# Side-chain replacements in a nanobody against a thiamine-binding protein domain

The target was a thiamine-binding protein domain-containing protein from Actinomycetota.

Target sequence: MPSYRVRMVIGLVHAGVDPADVLPQAVAAGRARTAVESGQVDLVRGLPCVTVRFEAADDLEAARVGRAVVERVDELAVVETSRITRRTGNRWSPMRA

Starting nanobody, numbered sequentially: QVQLQESGGGLVQAGGSLRLSCAASERTFNSEILGWFRQGPGKEREFAAAILLLAPIAYYADSVKGRFTISRDNDKNTVYLQMNSLKPDDTAVYYCAARRYFRPGDVTEPDDYDYWGQGTQVTVSS

Computed backbone of the complex, before any changes:
């Protein structure tokens, strides 16, 4: 199965939410739908990014999984931007909308 | 608004250890980064370590890698800097700093931090 990732730039965490819960909940939302390969948090150009890597049969399924993950995270924190990419060899390429 | 209070500084012999604490006045949230900076005699303030509170990922200056460990207390708004194998060159005032809003920048840059503690003196003797 092709590998995809959804990357979300995180803004303010909502009141009453522990920042450490954001990644586990993002992973759980992905796992409700498909195999999640990994989840991580890092800084990209100084911005905190939550990334969930998952398998999907095609770009349409990947968009559905990615939307579900983003919607769950948005309940916990402001999602400033999000992007889904597909693994092609050693690279991550934009999906065709 | 975050208020920061450092503790745990003191005098220690070379090769020894200290643990610094930084207590935050409010609950930790909102994608904050907490960092430790230090200022030795006659030097500019320099980066030592930082932790990303979304998931505890640590960043270290090359001069402290392998000797210092930054961590967060899961039950409290407290961040620790465990300093092992201390050297006289580690002598400095150590400052805790917080960055509340994420923006393009560098975790090592003091100007990107919004709130600062008063500092705690660490002195490492021969």
């Amino acid at each position: 199965m092709p590998s995809y990732r959804v990357r979300m730039v995180i803004g303010l965490v909502h009141a009453g939410v522990d920042p450490a819960d954001v990644l586990p909940q993002a992973v759980a939302a992905g796992r409700a739908r498909t195999a999640v390969e990994s989840g991580q948090v890092d800084l990209v150009r100084g911005l905190p990014c939550v990334t969930v890597r998952f398998e999907a049969a095609d770009d349409l399924e990947a968009a559905r999984v990615g939307r579900a993950v983003v919607e769950r995270v948005d309940e916990l924190a402001v999602v400033e931007t999000s992007r889904i990419t597909r693994r092609t060899g050693n690279r991550w390429s934009p999906m065709r909308a | 608004q975050v208020q920061l209070q450092e503790s745990g500084g003191g005098l220690v012999q070379a090769g020894g250890s200290l643990r610094l604490s930084c207590a935050a006045s409010e609950r930790t949230f909102n994608s904050e980064i907490l960092g430790w900076f230090r200022q030795g005699p006659g030097k500019e303030r320099e980066f030592a370590a930082a932790i990303l509170l979304l998931a505890p990922i640590a960043y270290y200056a090359d001069s402290v890698k392998g000797r210092f460990t930054i961590s967060r207390d899961n039950d409290k708004n407290t961040v620790y800097l465990q300093m092992n194998s201390l050297k006289p060159d580690d002598t400095a005032v150590y400052y805790c700093a917080a960055r509340r809003y994420f923006r393009p920048g560098d975790v090592t840059e003091p100007d990107d931090y919004d709130y600062w503690g008063q500092g705690t003196q660490v002195t490492v003797s021969s």

All structures and binding outcomes described here were computed, and none was measured experimentally.

## 1. Positions 28, 33, 99 and 107

Thr28→Ile, Ile33→Ala, Arg99→Leu and Val107→Pro lowered predicted affinity, so the starting nanobody remained the working design. Ile33 had rested against target Leu43, and Arg99 had hydrogen-bonded to the backbone of target Gly46. The candidate could not be placed reliably, leaving its contacts unknown.

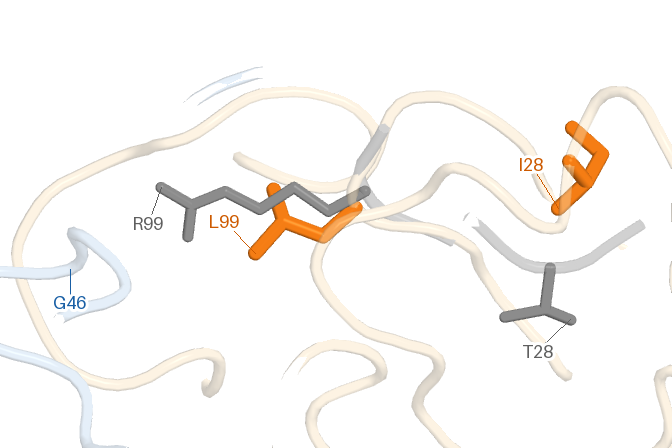
Arg99→Leu and Thr28→Ile overlaid on the earlier pose with target Gly46 (old side chains gray, new orange, target blue). Here and below, any dashes link polar atoms that lie close in one sampled model; the text goes by what most predictions agree on, which may be fewer bonds.

## 2. Positions 32 and 100–102

Glu32→Leu, Arg100→Leu, Tyr101→Arg and Phe102→Met greatly improved predicted binding and were carried forward. Glu32 had lacked a stable partner, whereas Leu32 met target Ile10, Val13, Pro19 and Pro48. Met102 kept the contact with target Pro48 and added Gly11 and Glu80. Leu100 grazed target Leu12, which Arg101 had left. Covering a nonpolar patch with leucine plausibly helped, although no replacement was isolated.

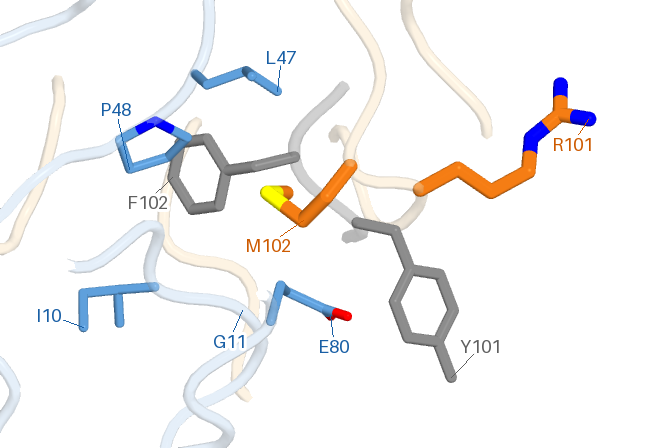
Phe102→Met and Tyr101→Arg near target Gly11, Pro48 and Glu80, with the old binder overlaid on the new pose.

## 3. Positions 30, 31, 53 and 100

The modelled interaction became much weaker with Asn30→His, Ser31→Ala, Leu53→Glu and Leu100→Gly. His30 lacked the hydrogen bond that Asn30 had made to the backbone of target Val13. Glu53 still lay against target Pro19, but a charge probably suited that nonpolar ring poorly.

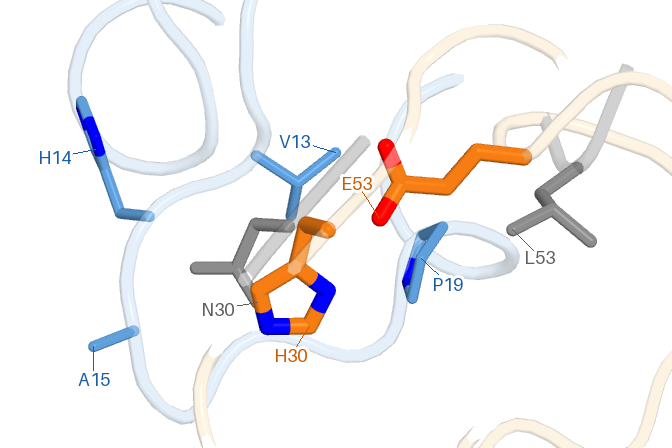
Asn30→His and Leu53→Glu with target Val13, His14, Ala15 and Pro19.

## 4. Positions 28 and 31

A candidate carrying Thr28→Ile and Ser31→Ala ranked lower. Neither residue at position 28 held the target steadily. Ala31 lost serine's faint contact with target Leu12, and binder Ile33 lost target Pro48. These small shifts offered no firm explanation.

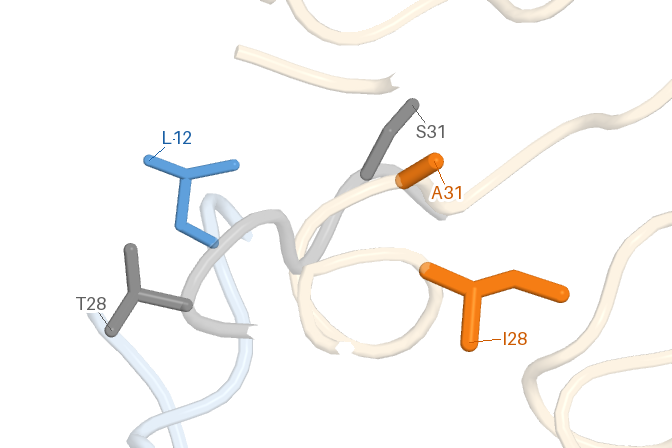
Ser31→Ala and Thr28→Ile with target Leu12.

## 5. Positions 52, 54, 59 and 102

Leu52→Val, Leu54→Trp, Tyr59→Ile and Met102→Arg were expected to reduce affinity sharply, and the binding geometry became uncertain. In CDR2, Leu52 and Tyr59 had covered target Leu43, while Leu54 had nestled among target Ile10, Val22 and Val41. Reshaping all three, while adding a charge where Met102 had met target Pro48, may have spoiled the hydrophobic fit.

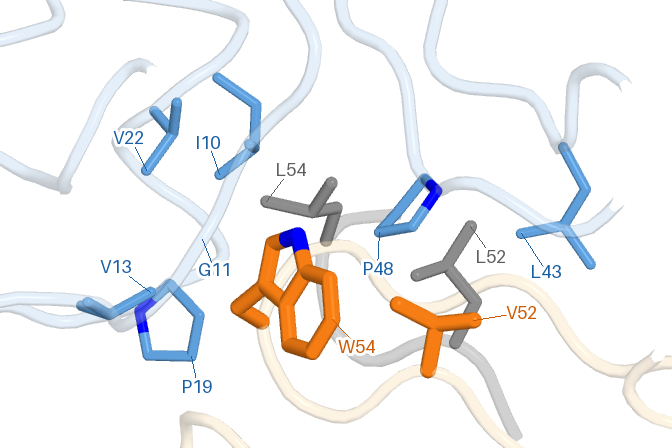
Leu54→Trp and Leu52→Val among target Ile10, Val22, Leu43 and Pro48.

## 6. Positions 31, 53, 99 and 107

Predicted affinity was far lower after Ser31→Tyr, Leu53→Ile, Arg99→Ala and Val107→Ile. The isoleucines preserved contacts with target Pro19 and Leu43, and Tyr31 only brushed Pro19. Ala99 gave up the hydrogen bond to target Gly46, and binder Ile33 and Leu52 both lost target Pro48. A new salt bridge from binder Arg101 to target Glu80 evidently did not compensate.

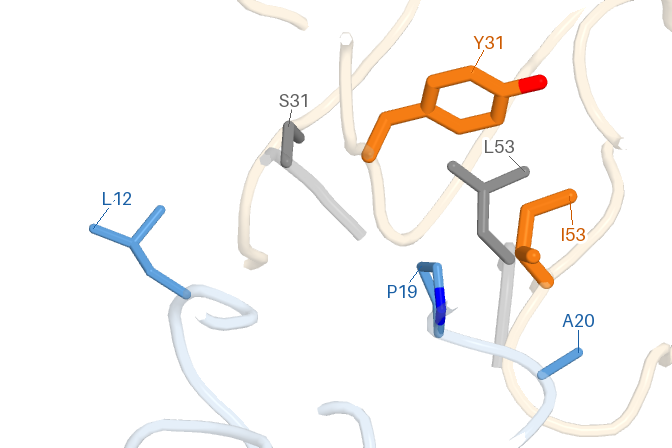
Leu53→Ile and Ser31→Tyr with target Leu12, Pro19 and Ala20.

## 7. Positions 31, 34, 99 and 104

With Ser31→Ala, Leu34→Met, Arg99→Ile and Pro104→Gly, the candidate ranked higher and became the working design. The new residues made little contact: Ala31 skimmed target Pro19, and Gly104 lay loosely along target Arg45–Leu47. Ile99 lacked the hydrogen bond to target Gly46, which therefore appeared dispensable.

Elsewhere, binder Arg101 reached target Leu12 and formed a salt bridge with Glu80. Binder Asn30 moved its hydrogen bond to the backbone of target His14, and binder Leu32 lost target Ile10 and Pro19. Glycine's flexibility may have let CDR3 settle, but the salt bridge alone could not explain the gain, having also appeared in candidate 6.

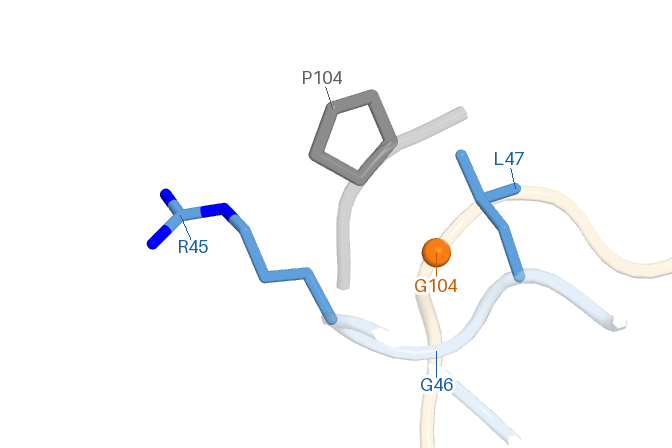
Pro104→Gly beside target Arg45, Gly46 and Leu47.

## 8. Positions 54 and 59

Leu54→Val and Tyr59→Trp strongly reduced predicted binding. Leu54 had touched target Ile10, Pro19, Val22 and Val41, but the shorter valine reached only Pro19, suggesting an underfilled pocket. Trp59 stayed on target Leu43, although binder Leu52 lost that contact, so either replacement could have contributed.

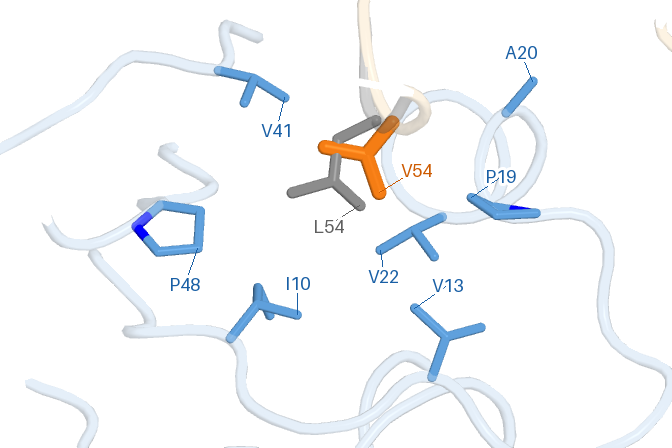
Leu54→Val among target Ile10, Pro19, Val22 and Val41.

## 9. Positions 54, 59, 100 and 105

Combining Leu54→Lys, Tyr59→Phe, Leu100→Ile and Gly105→Leu gave a much weaker modelled interaction, with no dependable placement. Binder Leu100 and Gly105 had touched the target only lightly. The likelier cause was lysine, whose charge would be costly to bury in the nonpolar pocket that Leu54 had filled.

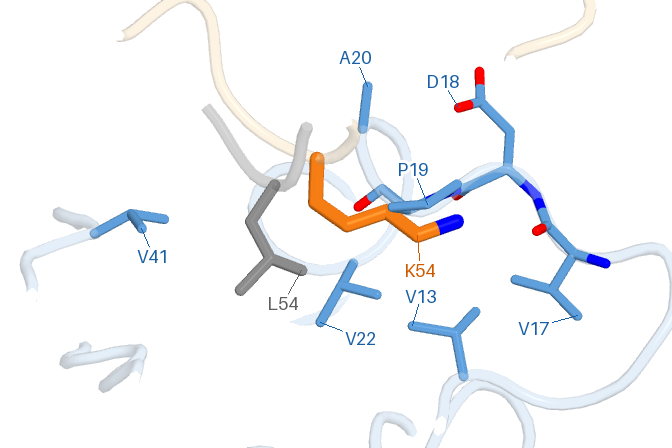
Leu54→Lys overlaid on the earlier pose near target Pro19, Val22 and Val41.

## 10. Positions 30, 31, 101 and 103

The candidate with Asn30→Leu, Ala31→Phe, Arg101→Lys and Arg103→Tyr ranked far lower. Lys101 retained arginine's contacts, including the salt bridge to target Glu80, and both new aromatic residues stayed peripheral. Leu30, whose side chain cannot hydrogen-bond, lost target Val13 and His14, and binder Leu32 also left Val13. Release of this target loop may have explained the decline.

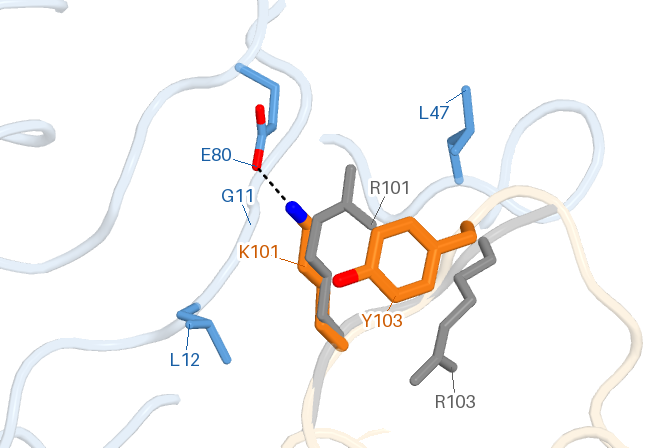
Arg101→Lys and Arg103→Tyr with target Gly11, Leu12, Leu47 and Glu80.

## 11. Positions 53 and 54

Predicted affinity fell steeply with Leu53→His and Leu54→Phe, and the modelled complex was unreliable. Leu53 had lain against target Pro19 while its backbone hydrogen-bonded to that of target Ala20. Two rigid rings may have been unable to preserve both this close approach and the pocket fit at position 54.

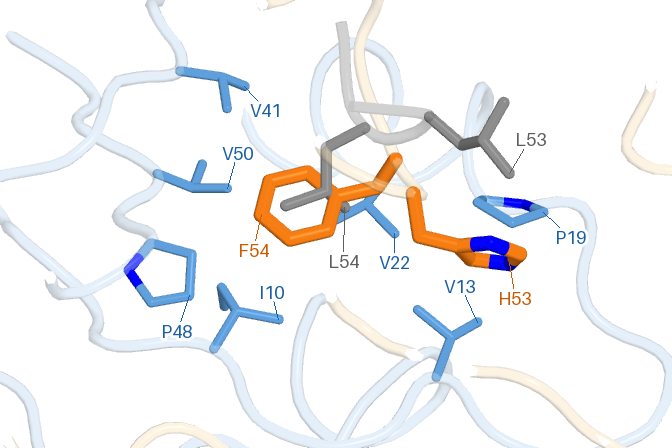
Leu54→Phe and Leu53→His near target Ile10, Pro19, Val22 and Val41.

## 12. Positions 30, 54, 102 and 105

Asn30→Met, Leu54→Trp, Met102→Leu and Gly105→His likewise left predicted binding greatly reduced. No trustworthy arrangement emerged. Methionine lacked the amide with which Asn30 had bonded to target His14, and Met102 had been covering target Leu43 and Pro48. As in candidate 5, tryptophan was possibly too bulky for the pocket.

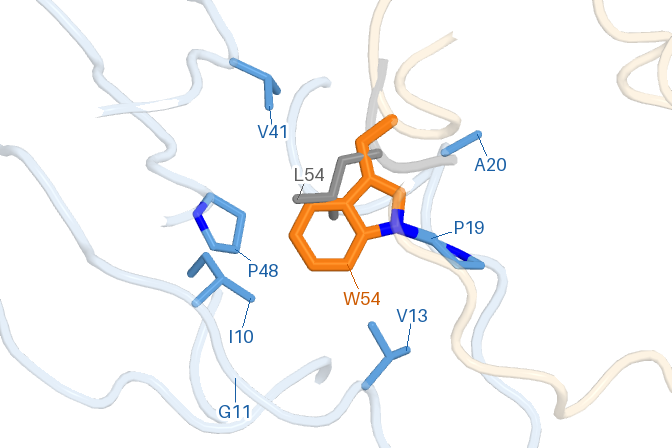
Leu54→Trp among target Ile10, Val13, Pro19 and Val41.

## 13. Positions 32, 34, 101 and 102

Leu32→Pro, Met34→Leu, Arg101→Tyr and Met102→Phe made the modelled interaction far weaker. Pro32 exchanged target Val13 for Gly11 and Pro48, while Phe102 left target Leu43 to lie along Gly46–Pro48. Uncharged Tyr101 lost target Gly11, Leu12 and the Glu80 salt bridge. Restoring the original aromatic pair thus seemed unhelpful, although proline may also have distorted CDR1.

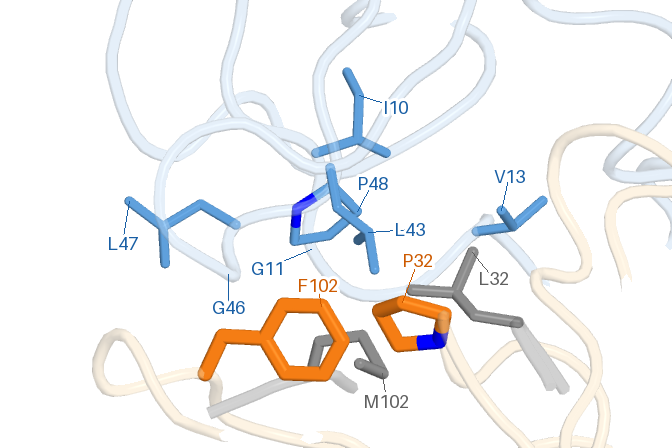
Met102→Phe and Leu32→Pro with target Gly11, Val13, Leu43 and Pro48.

## 14. Positions 52, 54, 55 and 101

A large drop in predicted affinity followed Leu52→Ser, Leu54→Thr, Ala55→Pro and Arg101→Asn, and the binder's position was poorly defined. Binder Leu52 and Ala55 had contacted target Leu43 and Val41, respectively. Small polar side chains at 52 and 54 presumably covered this hydrophobic surface poorly, and neutral asparagine could not form a salt bridge with target Glu80.

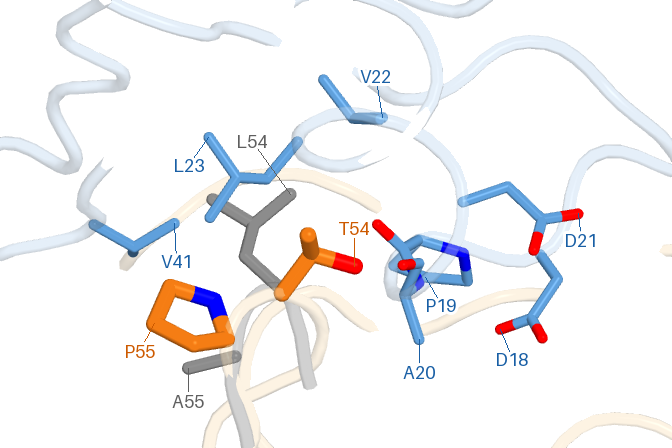
Leu54→Thr and Ala55→Pro overlaid on the earlier pose near target Pro19, Val22 and Val41.

## 15. Positions 54 and 105

The pair Leu54→Tyr and Gly105→Lys ranked much lower and yielded no credible docking geometry. Tyrosine may have crowded the pocket that Leu54 had occupied. Gly105 had only grazed target Gly46, but a long, charged side chain there could also have disturbed CDR3.

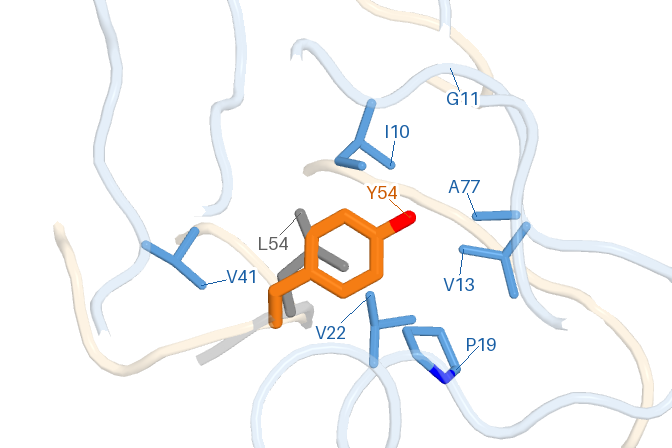
Leu54→Tyr among target Ile10, Pro19, Val22 and Val41.

## 16. Positions 29 and 106

Phe29→Ser and Asp106→Ala were expected to enhance affinity and were retained. Neither old residue had a stable target contact, and of the new pair only Ser29 lightly touched target Pro19. Binder Leu54 gained target Pro48, binder Leu100 replaced Arg101 against target Leu12, and binder Asn30 returned its hydrogen bond to target Val13. The benefit was therefore probably indirect, through repositioned loops.

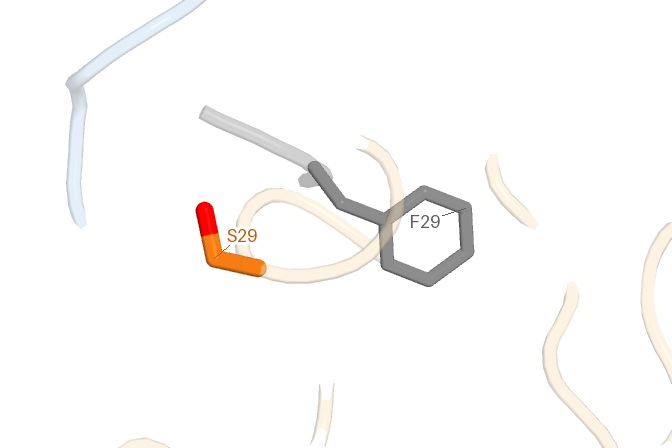
Phe29→Ser, with no target residue close enough to be drawn.

## The resulting design

Candidate 16 was the best overall, combining its own replacements with those of candidates 2 and 7. It ranked far above the starting nanobody, and its interface was predicted with confidence.

Final sequence: QVQLQESGGGLVQAGGSLRLSCAASERTSNALIMGWFRQGPGKEREFAAAILLLAPIAYYADSVKGRFTISRDNDKNTVYLQMNSLKPDDTAVYYCAAILRMRGGAVTEPDDYDYWGQGTQVTVSS

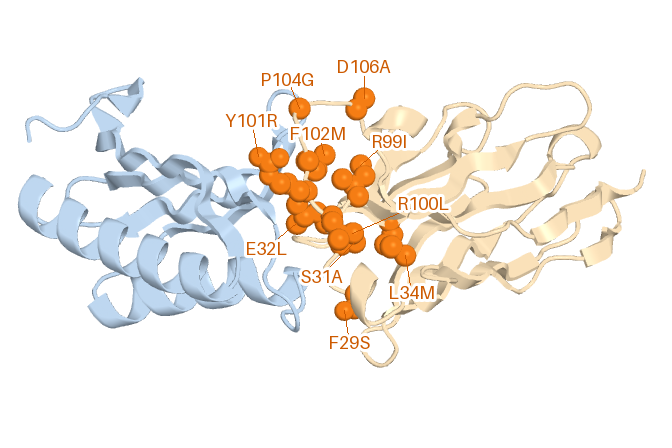
The final complex, with the target pale blue, the binder pale orange and side chains that differed from the start as orange spheres.

## What the predictions favored

The predictions favored a hydrophobic CDR2 centred on binder Leu54, set among target Ile10, Pro19, Val22, Val41 and Pro48. Every candidate with a smaller, aromatic or charged residue there ranked far lower, though each carried other replacements too. Around it, binder Leu53 covered target Pro19, Ala55 and Ile57 met target Val41, and Leu52, Tyr59 and Met102 shared target Leu43. Leucines at binder positions 32 and 100 covered target Val13 and Leu12.

The favored polar contacts were a backbone hydrogen bond from binder Asn30 to target Val13 or His14, and salt bridges from binder Arg101 and framework Arg72 to target Glu80 and Asp18, respectively. Overall, the models favored keeping these contacts and the aliphatic core, while avoiding charge at binder positions 53 and 54, any change of size at 54, and loss of the amide at 30.